The binder covered a surface of peptide methionine sulfoxide reductase MsrA from Mycoplasma pneumoniae where aromatic side chains, many on helices, lay beside loops offering polar groups and exposed backbone. An 86-residue minibinder met this surface with two helices. All structures and binding outcomes described here came from computation, and none was measured experimentally.

Target sequence: MKQIYFGGGCFWGTQKYFDLIKGVQKTSVGYLNSNMKNPTYEQVCSGQTNAVEAVFVEYDENKVSLNELIDAFFKVIDPTIRNRQGNDIGTQYRTGVYWVDPQDEQLITQKFRELQANYPKPIVTENRAMENYFLAEEYHQDYLKKNPHGYCHIKFD

Starting binder sequence: NDDMTEEEIEAELARLRRKFQHLKRQFHRLLRAKAKGLTVVPEGDEDTDIKPQDSLRPGMSSSEVAFIHNKAMYELDAEIKAVENR

Here is the predicted structure of the unmutated complex.
């Protein structure tokens, strides 16, 4: 099992999306790379923490590769826009791939170079270490599973 | 007239997106209050000319609040997309 984190805008939709990928075994949502310990949702929304709304992903590398996860991820984000996805504006909604295993940094770098050919503007999605991660409030966990008609910027067709 | 200037389009998008963010934060506050067992009356945001959701009432279940709020969010997203396409 390997672990990695994704910031893809509002983490309600991002979590549901990763849960649907074969080989993904466990997910949670939280606030990643925060300047403040245990930030609340309101503190994150203020921009003071510089935290990302992120999804923790634990996956079986024999069933799905990191390259395949990144391919899937780029299908549902705009990797060329800073601090925004859809109508969600703020530093917490910036995109990123946040590695735990340092060997993944080079893989992600190479993958982004390959993906750049699909975009006329530079990819601004972060490739950085996960430095900290604080689990979001329980009502955020599996939100779209609990509320199937909840608003989501990602279309699940 | 459908002949909005670029400046008018940008102003309308900014207004609608502020309304979108307000509704999302209002919903979060309601969910957090319900998780704590508190009763919360929805309120508007005077700075953005945003009114509370008229359908929300004290005592509603979390599922009822979610349904009403999510409908409003989808409707506002559609309104934003319509302006973006002008």

At the start, binder helix 1 stretched from target I89 to target Y139, with its K24 forming a salt bridge to target D88. Helix 2 lay against target N87 and the loop from G150 to C152. Below, residues belong to the binder unless identified as the target's.

## Design 1: N70->H

The substitution N70->H, in helix 2, was predicted to be neutral. Asparagine had packed against target G150 and hydrogen-bonded to the backbone of target Y151. Histidine kept the former contact but exchanged the backbone bond for packing and a hydrogen bond with target Y143, apparently an even trade. The starting design was retained.

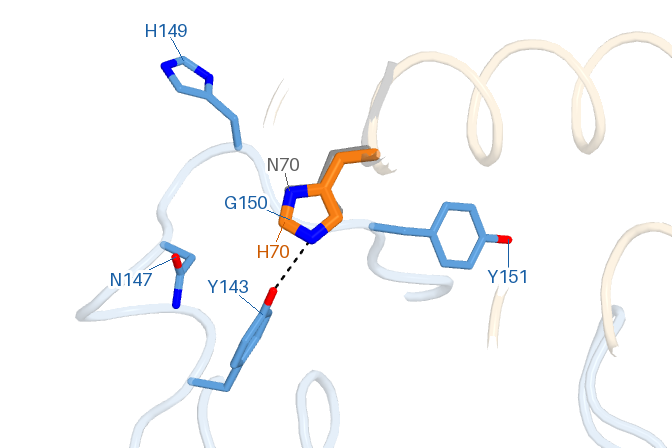
N70->H near target Y143, G150 and Y151, with the old side chain in gray, the new one in orange and target residues in blue. Here and below, any dashes link polar atoms that lie close in one sampled model; the discussion ignores those that don't recur across predictions.

## Design 2: F27->L

F27->L, in helix 1, gave a better predicted binder. Phenylalanine had touched target W12 and Y143, whereas leucine reached only W12. However, L31 now met both rings and F67 met target H149, although Q21 lost its bond to the backbone of target N87. The smaller side chain may have let its neighbours settle closer. This became the best design so far.

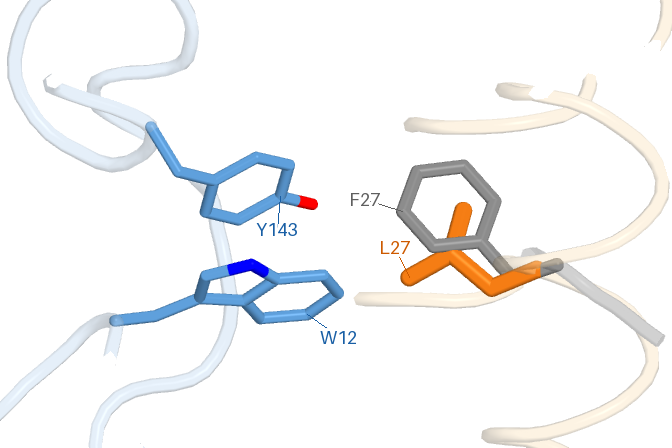
F27->L beside target W12 and Y143.

## Design 3: F20->M

With F20->M in helix 1, the modelled interaction got weaker. The ring had rested against target N87 and Y151, and methionine kept only Y151, while L31 lost target W12. New hydrogen bonds from R17 and Q21 to target N87 did not compensate, suggesting that a flat ring suited this site better than a flexible chain. F20 was kept.

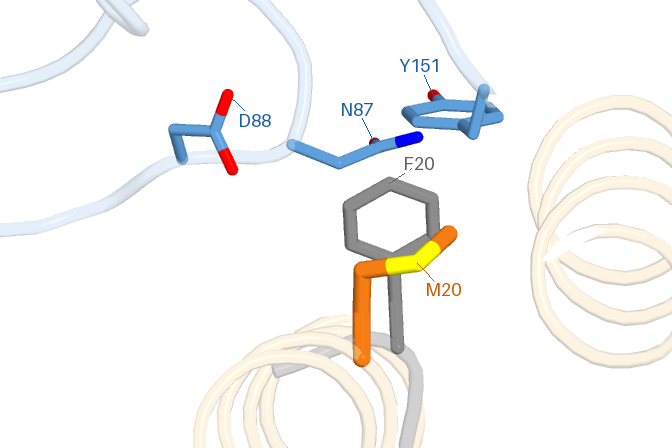
F20->M with target N87, D88 and Y151.

## Design 4: R32->D and N70->H

Together, R32->D in helix 1 and N70->H in helix 2 were predicted to be beneficial. Histidine now packed against target W12, Y143 and G150, and hydrogen-bonded to target Y143 while preserving the bond to the target's Y151 backbone. H28 shifted from target Y139 toward W12 and Y41.

Position 32 still touched target Y139, but gave up a salt bridge with target E42 and brought a negative charge near target E137. The histidine contacts looked the more favorable change, yet N70->H alone had been neutral in the starting design, so neither substitution could take sole credit. Both were carried forward.

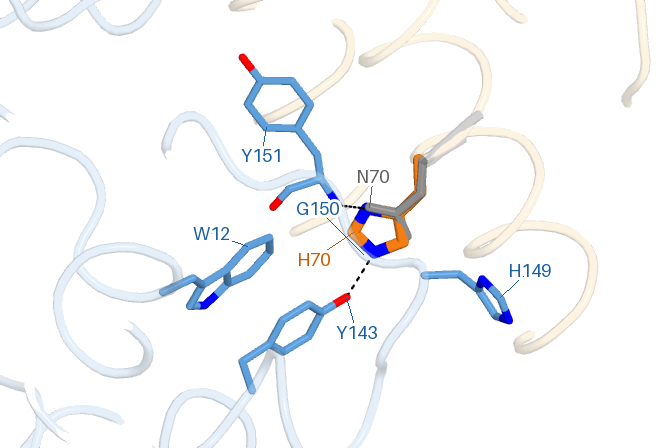
N70->H among target W12, Y143, G150 and Y151.

## Design 5: R17->D, F20->I and K24->F

The design combining R17->D, F20->I and K24->F in helix 1 was predicted to bind far worse and was discarded. It could not be placed reliably on the target, so its contacts were unknown. The substitutions removed an arginine that lay against target I89, the ring beside target N87 and Y151, and the charge that paired with target D88. Any of these losses could have contributed.

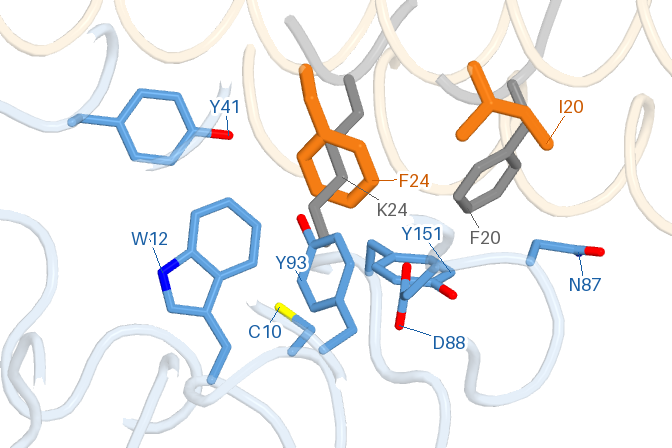
K24->F and F20->I with target W12, N87, D88, Y93 and Y151.

## Design 6: H70->Q

H70->Q produced a poorer predicted binder than the best design so far. Glutamine preserved the hydrogen bond to target Y143 and the contact with G150, but lost the packing against target W12 and Y143 and the bond to the Y151 backbone. H28 also moved back toward target Y139. An amide seemed to replace only part of what the histidine ring supplied, and H70 stayed.

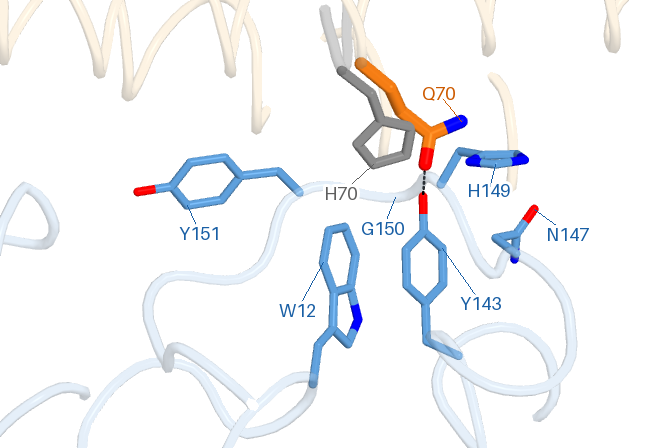
H70->Q near target W12, Y143, G150 and Y151.

## Design 7: H70->F

H70->F was predicted to be strongly deleterious. Phenylalanine packed against target W12, Y143, G150 and Y151, but could form none of histidine's hydrogen bonds. Asparagine, histidine and glutamine had each found a polar partner here, so the likely cost was covering polar target groups without satisfying them, perhaps compounded by the larger ring. Histidine was again retained.

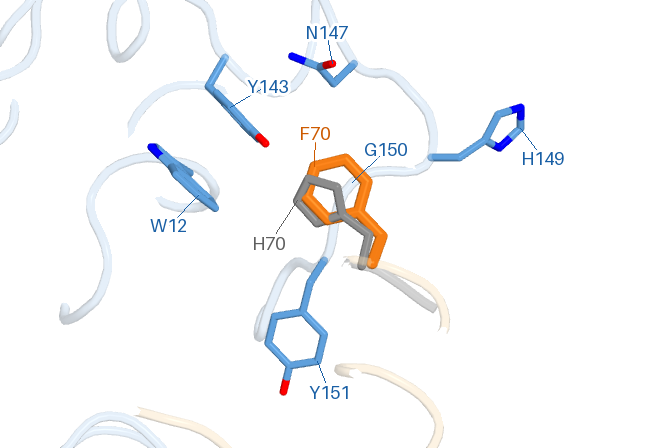
H70->F alongside target W12, Y143, G150 and Y151.

## Design 8: H28->F

The modelled interaction weakened with H28->F in helix 1. Histidine had packed against target W12 and Y41 and hydrogen-bonded to Y41. Phenylalanine lost that bond while extending its packing to target Y139 and H140, and L31 lost contact with target Y139 and Y143. The new ring may have gained its contacts at a neighbour's expense, and it was not adopted.

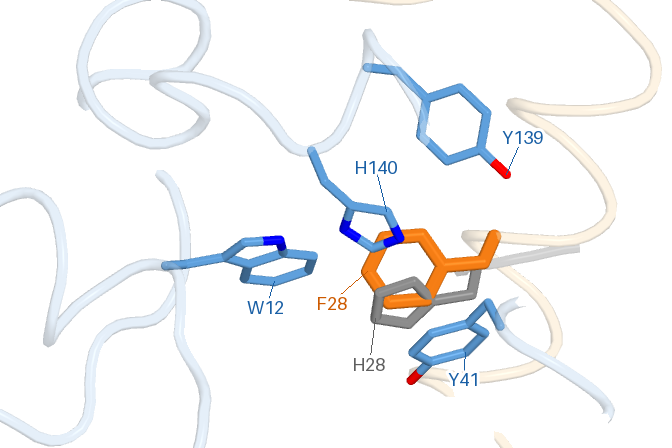
H28->F among target W12, Y41, Y139 and H140.

## Design 9: D32->P and D77->I

Pairing D32->P in helix 1 with D77->I in helix 2 gave a much poorer predicted binder, with no dependable bound arrangement. D32 had touched target Y139, and D77 had hydrogen-bonded to target N87 and Y151. Proline can disrupt a helix, and the β-branched isoleucine cannot make those bonds, but their effects could not be separated. Neither was kept.

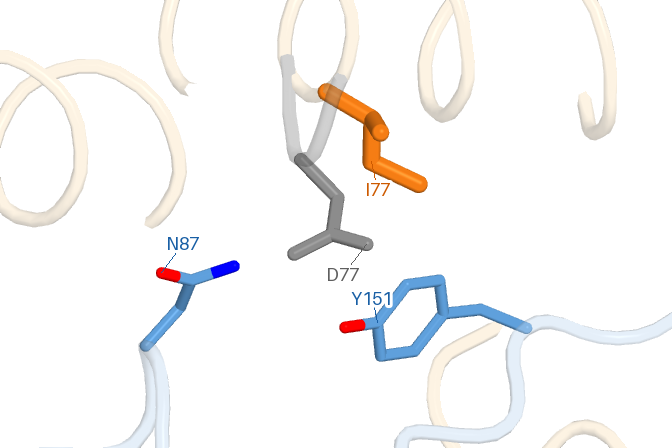
D77->I near target N87 and Y151, with the variant superimposed on the earlier design's pose.

## Design 10: H28->F, R29->G and D32->G

With H28->F, R29->G and D32->G, all in helix 1, predicted binding was far worse. F28 again lacked the hydrogen bond to target Y41, G29 lost arginine's salt bridge to target E42, and G32 only grazed target Y139. Q21 and R25 gained hydrogen bonds to the target, evidently not enough to compensate. The glycines may have added to the cost of F28 by removing contacts and loosening the helix. The design was set aside.

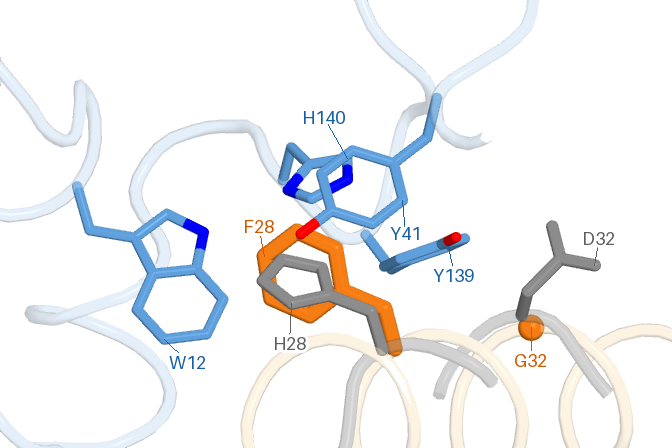
H28->F and D32->G with target W12, Y41, Y139 and H140.

## Design 11: F20->V and M73->Q

F20->V in helix 1 and M73->Q in helix 2 made the modelled interaction much weaker. Both positions still touched target Y151, but valine did not reach target N87, and L31 lost target Y143. A short branched side chain and a polar amide probably covered the tyrosine less well than phenylalanine and methionine had, though their separate costs were unknown. F20 and M73 remained.

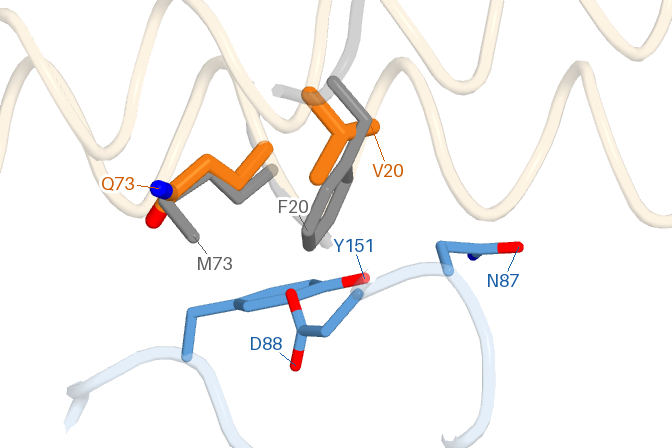
F20->V and M73->Q around target N87, D88 and Y151.

## Design 12: A66->Q and D77->S

The helix 2 substitutions A66->Q and D77->S left predicted binding about the same. Alanine had made no consistent contact, whereas Q66 hydrogen-bonded to target Y143 and N147. Serine kept the bond to target N87 and the packing against target Y151, but lost the bond to that tyrosine. Gain and loss may have cancelled, or both may have mattered little. The best design so far was unchanged.

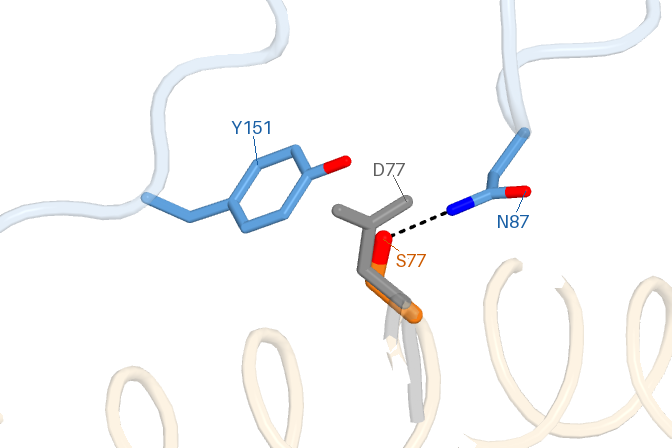
D77->S beside target N87 and Y151.

## Design 13: H69->Y, D77->L and I80->V

The design carrying H69->Y, D77->L and I80->V in helix 2 was predicted to bind better. Position 69 made no lasting target contact before or after, and V80 only brushed target N87, where isoleucine had packed. L77 replaced aspartate's hydrogen bonds with packing against target N87 and Y151. In helix 1, R17 and Q21 gained hydrogen bonds to target N87 and D88, respectively, and K24 reached target W12.

Leucine may have covered the tyrosine without the cost of burying a charge, but no variant isolated its contribution. All three substitutions were carried forward.

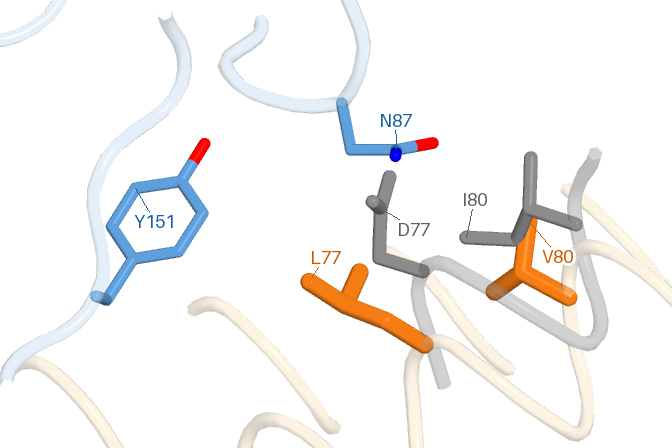
D77->L and I80->V next to target N87 and Y151.

## Design 14: R17->P

R17->P, in helix 1, was predicted to be highly deleterious, and no reliable complex emerged. Despite lying near the like charge of target R84, arginine had hydrogen-bonded to target N87 and packed against target I89. Proline removed that side chain and, lacking a backbone amide hydrogen, probably distorted the helix. R17 was retained.

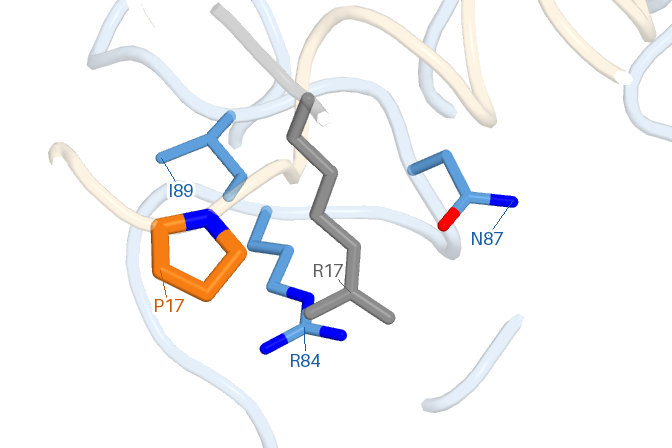
R17->P near target R84, N87 and I89, with the variant overlaid on the earlier design's pose.

## Design 15: Q21->F

Q21->F, in helix 1, gave a comparable predicted binder. Glutamine's hydrogen bonds to target D88 and the backbone of target N87 gave way to packing against target C45. Elsewhere, R29 gained a salt bridge with target E42 and L31 lost target Y143. The position appeared to accept either polar or nonpolar contacts, and the substitution was not taken up.

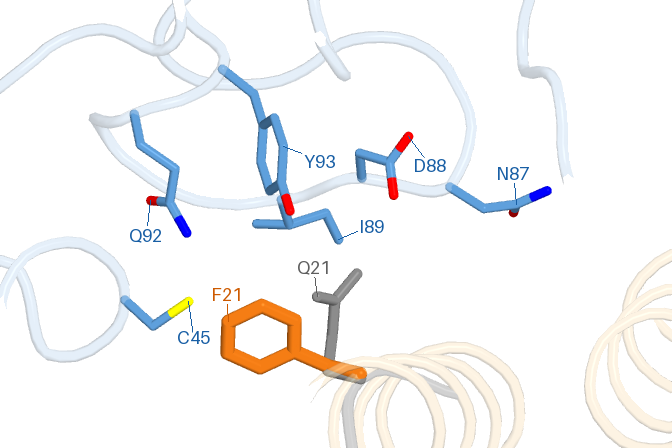
Q21->F with target C45, N87 and D88.

## The final design and the target's preferences

Design 13 was the best overall and a far better predicted binder than the start. It carried F27->L, R32->D, H69->Y, N70->H, D77->L and I80->V, and its interface was modelled with confidence.

Final binder sequence: NDDMTEEEIEAELARLRRKFQHLKRQLHRLLDAKAKGLTVVPEGDEDTDIKPQDSLRPGMSSSEVAFIYHKAMYELLAEVKAVENR

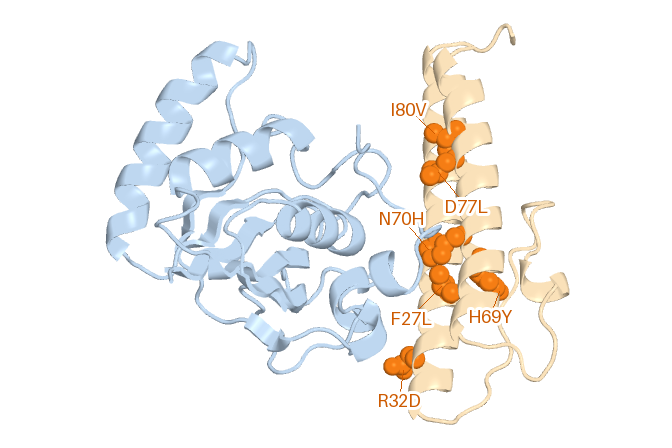
The final complex, with the target in pale blue, the binder in pale orange and side chains that differ from the start as orange spheres.

The predictions favored nonpolar cover for target Y151, supplied by F20, M73 and L77, with a ring preferred at position 20. Near target W12, they favored leucine over phenylalanine at 27, with L31 packing against target Y139 and Y143. At 28 and 70 they favored histidine, which could both pack among the target's aromatic residues and hydrogen-bond to them. The K24 salt bridge to target D88 and the Y74 bonds to the backbone of target G150 and C152 persisted, although neither position was tested alone. Position 21 was more tolerant.

The changes to avoid, by these predictions, were phenylalanine in place of either interface histidine, glutamine at 70, and loss of the ring at 20. Every design that put proline or glycine into the contacting stretch of helix 1 was also predicted to bind far worse.